Changing a nanobody against DsrF, design by design

The target was the intracellular sulfur oxidation protein DsrF from Oceanospirillales.

Target sequence: MASLCILSSHTPYGSTLVRDGIETLLVAASYDLDTALVALGPGILQLLKEQAPDALPGKNTSSMLMALELYGVESVYVCQEDLHEYGLTCEDLLIETKAIARSELAGLLSSFDHVLNF

Starting nanobody, numbered sequentially along the chain: QVQLVESGGGLVQAGGSLRLACIASGRTSSIRRMAWFRQAPGKEREFVAAILRRTGFDYYGESVKGRFTISRDNAKNTVYLQMNRLKPEDTAVYFCAAATRRSRYRREPEAYDFWGQGTQVTVSS

Backbone model:
């Protein structure tokens, strides 16, 4: 089974990179690829829970993230050091994630056949 | 064929801890994911926790999140369930399960191909 990791490191604001990454992930999962999302740096912001009505654009993006499990995406990781730098825990995030140490990222990424940066 | 054998169940007082183990044997290289489910008398089987073999990604049912931890030892083909701050509501037969294929419904019993016989956990008040 081929495997693909989407590495999301850009802010969800001011570009379509985050949305493009999520869409690529969903398409890959629909073709039965083994898929994961890894969020680091500003890419973590896409995973924040909605704080207030209409506070953030991208309710459509939040719906796509909440649907990842339904599409068969089995793993969502966040960089532990980056999460801590924002003063967040995994409990602050929209979906179930696993924090992974920065020192372990290279090993995780190398375990996938393909890694695409967004 | 994969065989799963659970151990570590027993009687414990509320607030206590137990550690369950599940040893897999047979064609274990085909296992993609291992999980724990539980079933109390008169209730349907409830998802407890799962862990991916390849990456170690773990996830939990809402009723146990923050109290239970699943872990693995791939060299021994074993997964563990550390159960802390146990409540009488945690009383159930706990089943180990293994999946050999990807599934969109990974928290559902139908996503799992192999099952153990179960081990009883009883939490007294």
């Amino acid at each position: 089974m081929a495997s693909l990791c989407i590495l999301s490191s850009h802010t969800p604001y001011g570009s379509t990179l985050v949305r493009d990454g999520i869409e690529t992930l969903l398409v890959a999962a629909s073709y039965d690829l083994d898929t994961a999302l890894v969020a680091l740096g500003p890419g973590i912001l896409q995973l924040l829970k909605e704080q207030a009505p209409d506070a953030l654009p991208g309710k459509n993006t939040s719906s796509m993230l909440m649907a990842l499990e339904l599409y068969g995406v089995e793993s969502v990781y966040v960089c532990q050091e980056d999460l801590h730098e924002y003063g967040l825990t995994c409990e602050d995030l929209l979906i179930e994630t696993k924090a992974i140490a920065r020192s372990e990222l290279a090993g995780l990424l190398s375990s996938f056949d393909h890694v695409l940066n967004f | 064929q994969v065989q799963l054998v659970e151990s570590g169940g027993g009687l414990v007082q509320a607030g206590g801890s137990l550690r369950l183990a599940c040893i897999a044997s047979g064609r274990t290289s085909s296992i993609r994911r291992m999980a724990w489910f539980r079933q109390a008398p008169g209730k349907e089987r409830e998802f407890v926790a799962a862990i991916l073999r390849r990456t170690g990604f773990d996830y939990y049912g809402e009723s146990v999140k923050g109290r239970f931890t699943i872990s693995r030892d791939n060299a021994k083909n074993t997964v563990y369930l550390q159960m802390n701050r146990l409540k009488p509501e945690d009383t159930a037969v706990y089943f180990c399960a293994a999946a050999t294929r990807r599934s969109r419904y990974r928290r559902e019993p139908e996503a799992y191909d192999f099952w153990g016989q179960g081990t009883q956990v009883t939490v007294s008040s």

Every structure and effect on binding described here is a computed estimate, presumably reasonable but never measured.

The first design made the change A111G in the nanobody's CDR3, where the alanine had no lasting contact with the target. Predicted binding was essentially unchanged. The glycine made no lasting contact either, so the lost methyl group apparently mattered little here. The starting nanobody remained the reference, the best design so far and the basis for the next change.

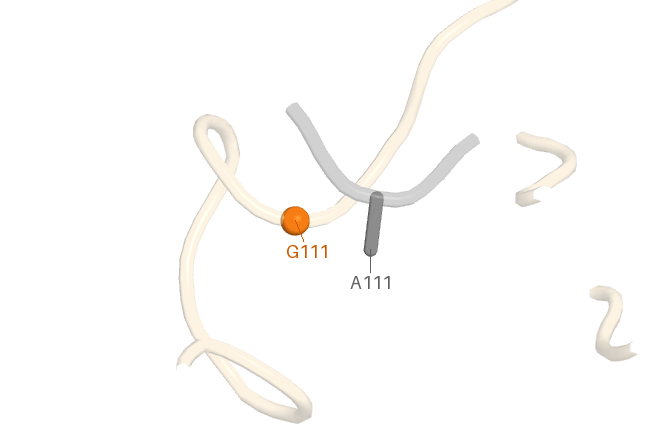
A111G, with no target residue near enough to draw; close-ups show the old side chain in gray, the new one in orange and target residues in blue. These views use one predicted model apiece and draw its polar contacts as dashes; the description keeps to bonds found in a majority of the models.

F57L changed a CDR2 phenylalanine that lay against the target's E74, S75, V76, Y77, T97 and K98. This design was predicted to bind worse, and it could not be placed reliably on the target. Leucine is also hydrophobic, but it probably could not cover this largely strand-built surface as a broad, flat ring did.

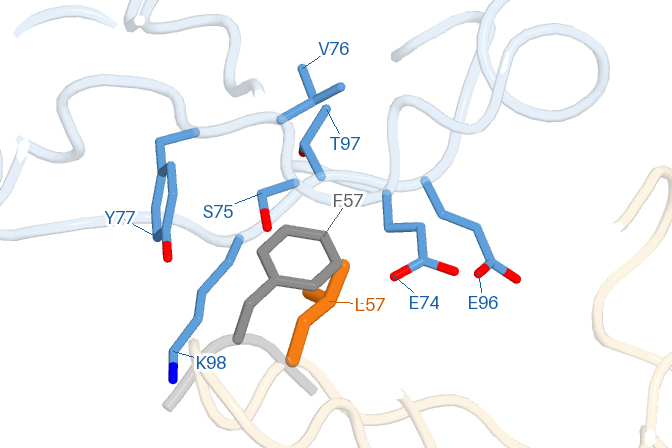
F57L beside target residues E74 to Y77 and E96 to K98.

R102G removed a CDR3 arginine that formed a salt bridge with the target's D32, hydrogen bonded to the backbone of A29 and G72, and rested against E74. The change was predicted to be beneficial, and this design became the reference. The glycine bonded to D32 through its backbone. The nanobody's R32 gained a hydrogen bond to the backbone of that aspartate, and its S103 now touched the target's G72 and bonded to E74. In exchange, the nanobody's R33 lost its salt bridge to E74, and its R104 left the target's L70. A smaller, more flexible residue may have let the loop settle better, outweighing the arginine's own contacts.

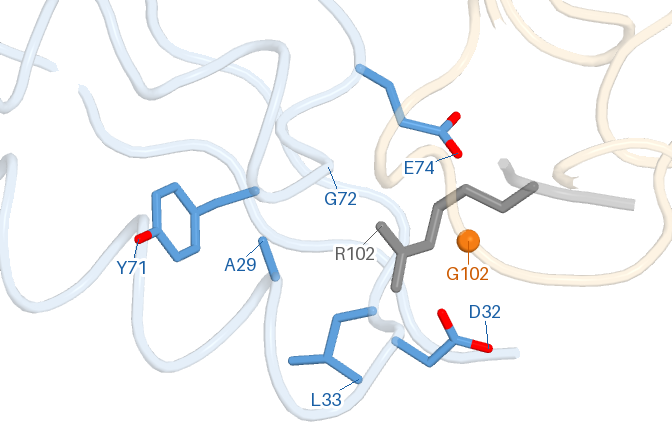
R102G with target residues A29, D32, L33, Y71, G72 and E74.

Y59S/R101Y changed two residues at the edge of the interface. Y59 in CDR2 only grazed the target's E96, and R101 in CDR3 only grazed its D32. Predicted binding was greatly reduced. The new side chains stayed just as peripheral, but the nanobody's S103 lost its hold on the target's G72 and E74, while its Y105 came to rest on E69. This suggested a shift in CDR3, which either change could have caused.

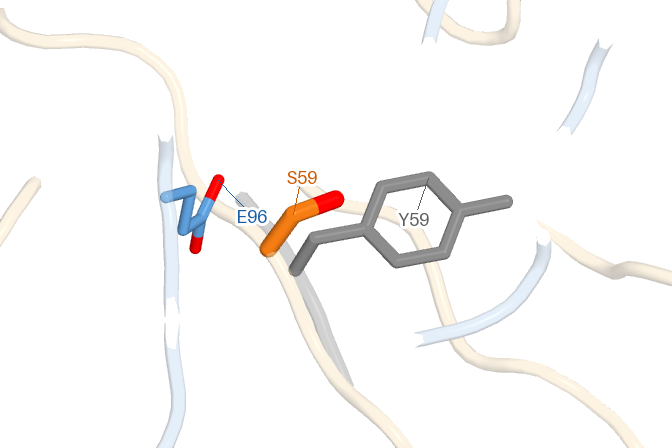
The Y59S change beside the target's E96.

Next came R33K/Y59N. In the reference, R33 of CDR1 made only glancing contact with the target's E74, as Y59 did with E96. The pair was predicted to weaken binding sharply, and no dependable bound structure emerged. Such faint contacts did not explain the loss, particularly as lysine kept the positive charge. Either residue may have helped shape the nanobody's own loops.

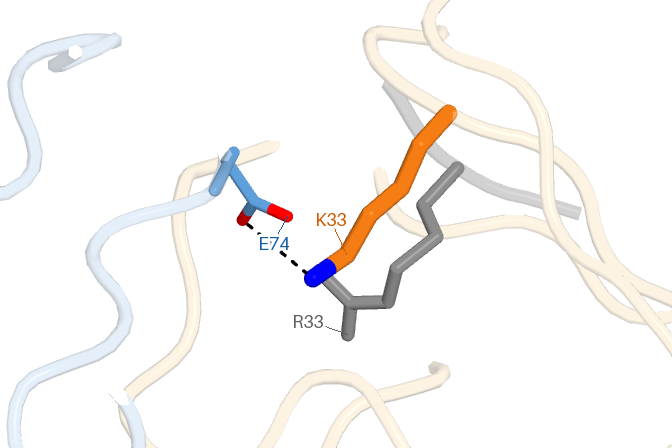
The R33K change beside the target's E74.

R32Y replaced a CDR1 arginine that formed salt bridges with the target's D32 and E74, hydrogen bonded to the backbone of D32 and L33, and leaned on M1. The design was far inferior by the score, and its position on the target was uncertain. Tyrosine offers bulk and a hydroxyl, but it lacks the positive charge that probably suited this acidic spot.

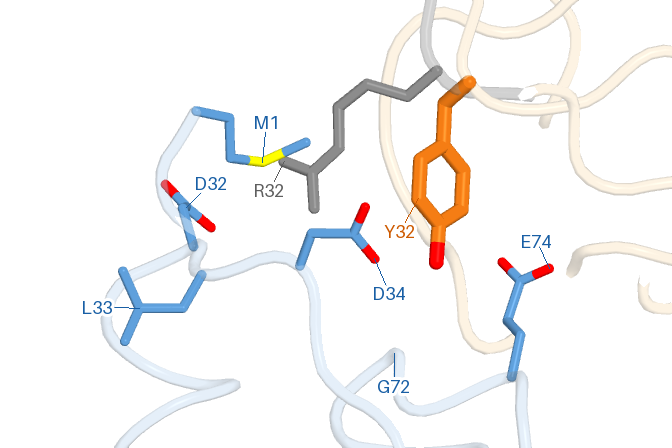
R32Y among target residues M1, D32, L33, D34, G72 and E74.

L52Y/G102V enlarged two residues. L52 in CDR2 sat against the target's E74, and G102 bonded through its backbone to the target's D32. This nanobody was predicted to bind much worse and had no trustworthy placement. Tyrosine may have crowded E74, or the branched valine may have restricted a loop that benefited from glycine, but the two effects could not be separated.

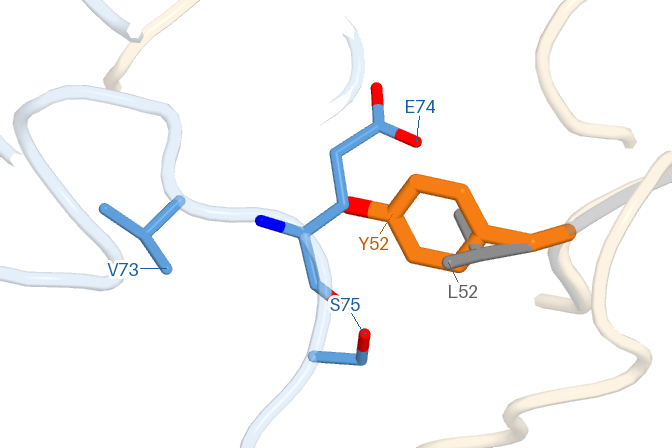
L52Y overlaid on the reference's pose, near target residues V73, E74 and S75.

D58F swapped out a CDR2 aspartate that formed a salt bridge with the target's K98. The change was predicted to be deleterious. The phenylalanine only brushed the target's E96 and K98. The nanobody's Y59 gained a hydrogen bond to the backbone of E74, but its R54 and R106 lost theirs to the target's S111 and E74 backbone, respectively. A hydrophobic ring was probably a poor match for these charged surroundings.

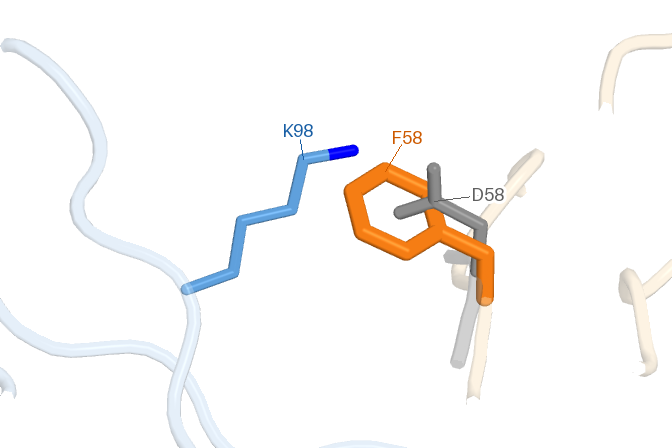
D58F next to the target's K98.

R32L returned to the CDR1 arginine that paired with the target's D32 and E74 and also reached M1 and L33. It was predicted to weaken binding greatly, leaving no reliable model of the complex. Leucine could imitate the arginine's hydrocarbon stem but not its charged, hydrogen-bonding tip, which again seemed to be the part that mattered.

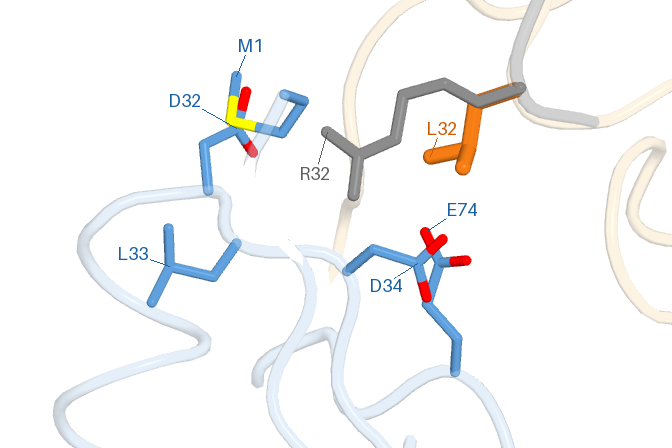
R32L overlaid on the reference's pose, with target residues M1, D32, L33, D34 and E74.

F57Y/D58E made two conservative changes in CDR2. F57 lay across the target's S75, V76, Y77 and K98, and D58 paired with K98. Predicted binding was improved, and both changes joined R102G in the new reference. The tyrosine kept the ring's contacts and added a hydrogen bond to the backbone of V76, while the nanobody's Y59 bonded to the backbone of E74. The glutamate made no persistent contact, so the salt bridge to K98 was apparently dispensable. The nanobody's R54 also let go of the target's S111 and F112, and its R106 lost a salt bridge to E69. The new backbone bonds were a plausible source of the gain, though neither change was tested alone.

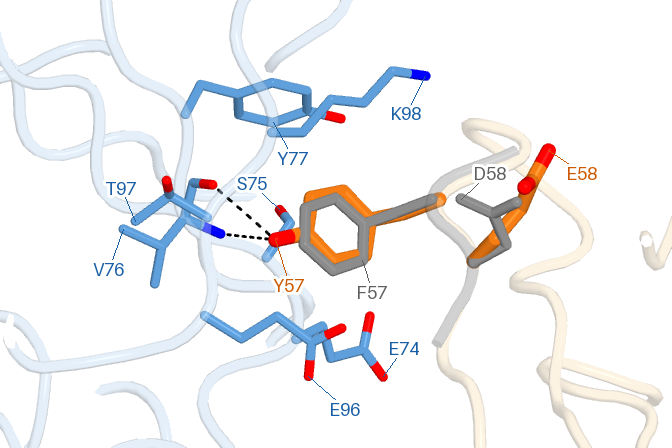
F57Y/D58E with target residues E74 to Y77 and E96 to K98.

S103D changed the CDR3 serine that nestled against the target's G72 and E74 and hydrogen bonded to E74. The design was predicted to bind far worse, and its placement was unreliable. Aspartate would have put a negative charge beside the target's E74 and near its D32, so repulsion was the likely cause.

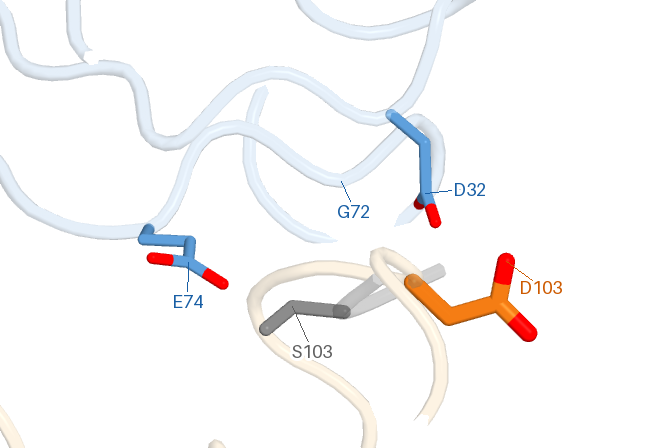
S103D overlaid on the reference's pose, near target residues D32, G72 and E74.

R32G removed the CDR1 side chain that still touched the target's M1 and bridged to its D32 and E74. Predicted binding fell steeply. The glycine had no stable contact with the target. With an aromatic, an aliphatic and a minimal residue all faring badly here, the loss of arginine's interactions was a likelier explanation than crowding.

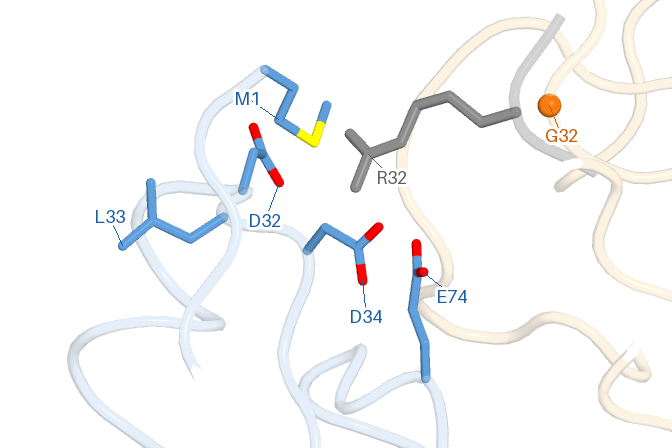
R32G with target residues M1, D32, L33, D34 and E74.

Y59S/Y105N replaced two tyrosines. Y59 now hydrogen bonded to the backbone of the target's E74, while Y105 in CDR3 rested on the target's L70 and shared a backbone hydrogen bond with it. The design was inferior by the score. The serine merely skimmed the target's E96, and the asparagine still touched L70 but without the bond. The nanobody's S103 moved from the target's G72 and E74 to D32, and its R54 regained a bond to S111. Weaker anchoring around E74 may have been responsible, though the loss could not be assigned to one change.

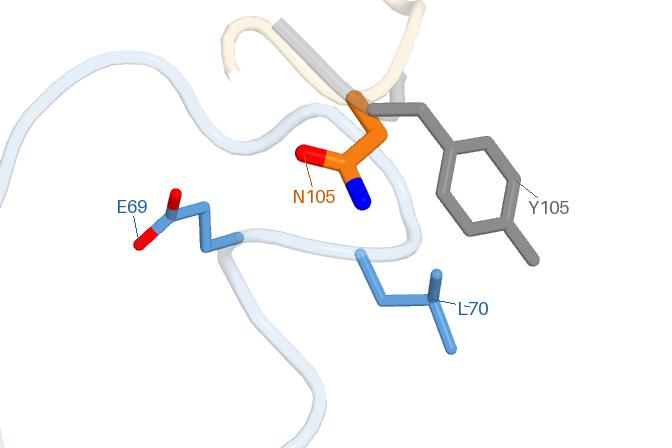
The Y105N change beside target residues E69 and L70.

A111G was then tried on the current reference, where the CDR3 alanine still made no sustained contact with the target. This time it was predicted to strengthen binding, and it was carried forward. The glycine stayed off the target, but the nanobody's R104 gained a hydrogen bond to the backbone of the target's L70, while its Y105 left L70 and its S103 left G72. These trades did not clearly explain the gain. Added flexibility may have helped the loop only in the presence of the other retained changes, which would fit the earlier neutral result.

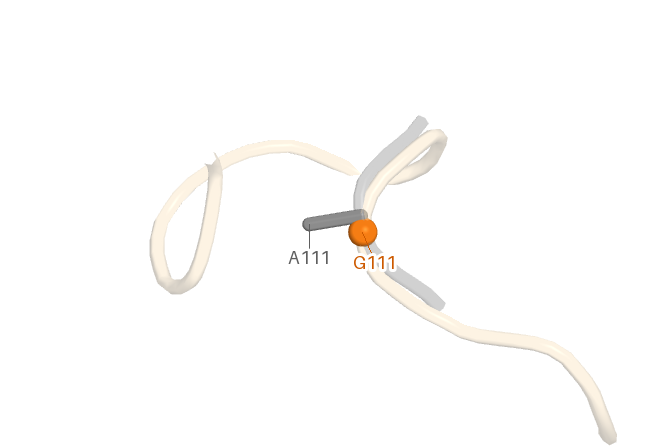
A111G, with no target residue close enough to be shown.

Y59F/R106L removed polar groups from two loops. Y59 bonded to the backbone of the target's E74, and R106 in CDR3 lay along the target's E69 and bonded to the backbone of V73. The pair was predicted to be strongly deleterious, and the complex could not be modelled with confidence. Neither new side chain can form hydrogen bonds, and the loss of either bond might have loosened the interface.

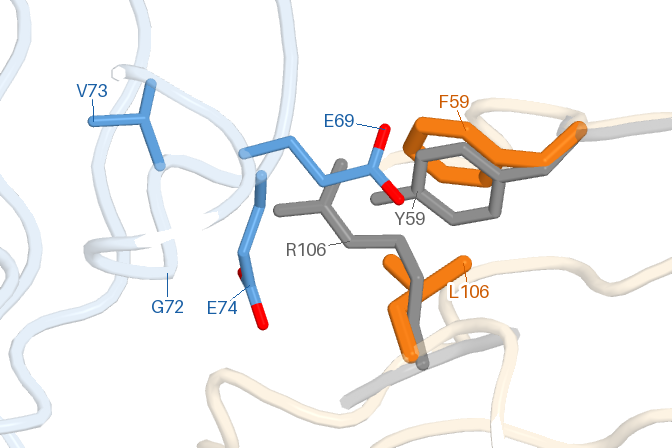
Y59F/R106L overlaid on the reference's pose, with target residues E69, G72, V73 and E74.

L52K/Y57D put charges into CDR2, where L52 touched the target's E74 and Y57 covered S75, V76, Y77 and K98 while bonding to the V76 backbone. Predicted binding was much reduced. The lysine did form salt bridges with the target's D34 and E74, and the aspartate hydrogen bonded to S75 and Y77, but contact with V76 disappeared. The nanobody's K65, S103 and R106 also lost their links to the target's E96, E74 and V73, respectively, although R106 picked up E96 and R104 reached E69. Charges are costly to pull out of water, and the new pairings probably did not repay that cost and the loss of the ring. The share of each change was unknown.

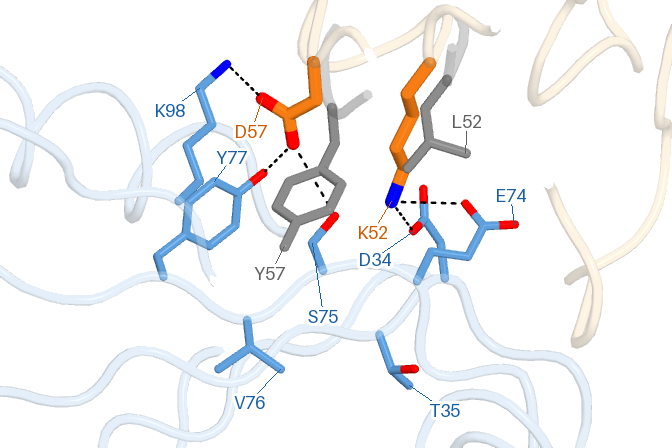
L52K/Y57D with target residues D34, T35, E74 to Y77 and K98.

R107T shortened a CDR3 arginine that formed salt bridges with the target's E69 and E96. This design was predicted to bind much worse, with no well-defined position on the target. Threonine is neutral and was probably too short to span the two glutamates.

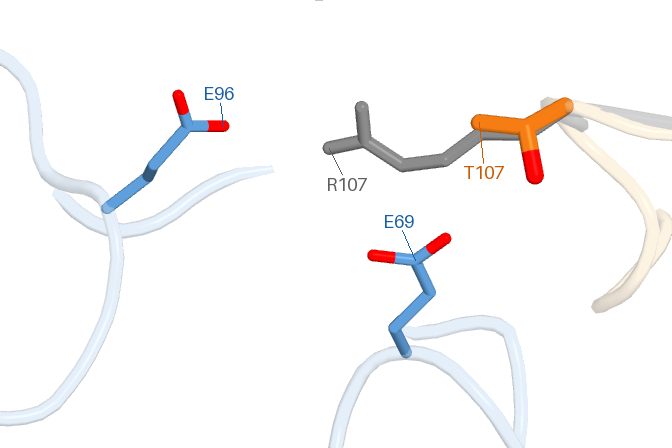
R107T overlaid on the reference's pose, with target residues E69 and E96.

R106W changed the neighboring arginine, which lay against the target's E69 and bonded to the backbone of V73. The result was far inferior by the score, and the binding geometry was uncertain. A rigid, uncharged indole likely could not follow arginine's path past the glutamate to the backbone. This also made R106L a plausible contributor to the earlier loss with Y59F.

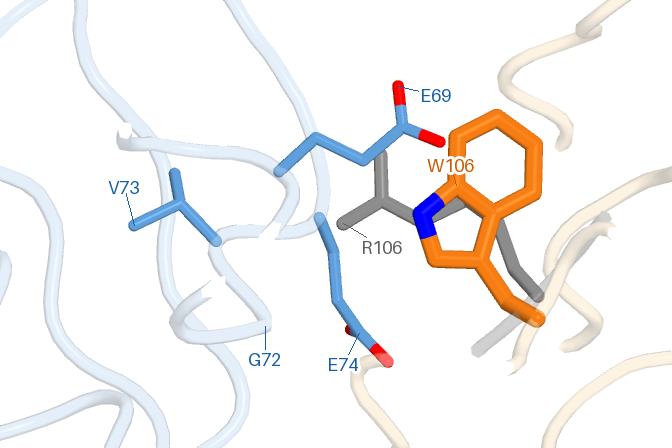
R106W overlaid on the reference's pose, with target residues E69, G72, V73 and E74.

The best design overall carried F57Y/D58E/R102G/A111G. It was predicted to bind far better than the starting nanobody, and its interface was modelled with confidence.

Its sequence: QVQLVESGGGLVQAGGSLRLACIASGRTSSIRRMAWFRQAPGKEREFVAAILRRTGYEYYGESVKGRFTISRDNAKNTVYLQMNRLKPEDTAVYFCAAATRGSRYRREPEGYDFWGQGTQVTVSS

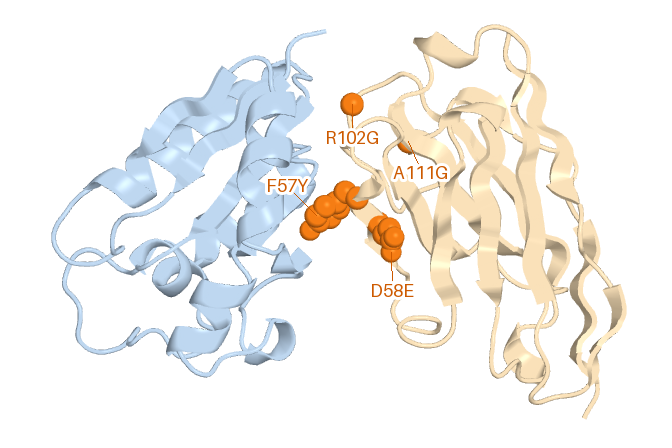
The whole final complex, with the target in pale blue, the nanobody in pale orange and the side chains that differ from the start as orange spheres.

The predictions favored a nanobody that met this acidic face of DsrF with well-placed arginines. The nanobody's R32 engaged the target's D32 and E74, its R106 reached E69 and the V73 backbone, and its R107 bridged E69 and E96. Every replacement tried at these positions was predicted to weaken binding greatly. In the final model, the nanobody's R54 also paired with the target's D34, its framework K65 with E96 and its R104 with the L70 backbone, though none of these was varied. Positive charge was not favored everywhere, since glycine outperformed arginine at position 102.

The predictions also favored an aromatic ring at nanobody position 57 over the target's S75 to Y77, with tyrosine able to bond to the backbone. Around the target's E74, they favored a small, neutral serine at 103 and keeping L52 and Y59, although those two were only changed alongside other residues. Glycine at 111 helped only once the other retained changes were present. The things to avoid were stripping the anchoring arginines, giving up the ring at 57, putting a hydrophobic ring at 58 and placing a negative charge beside the target's E74.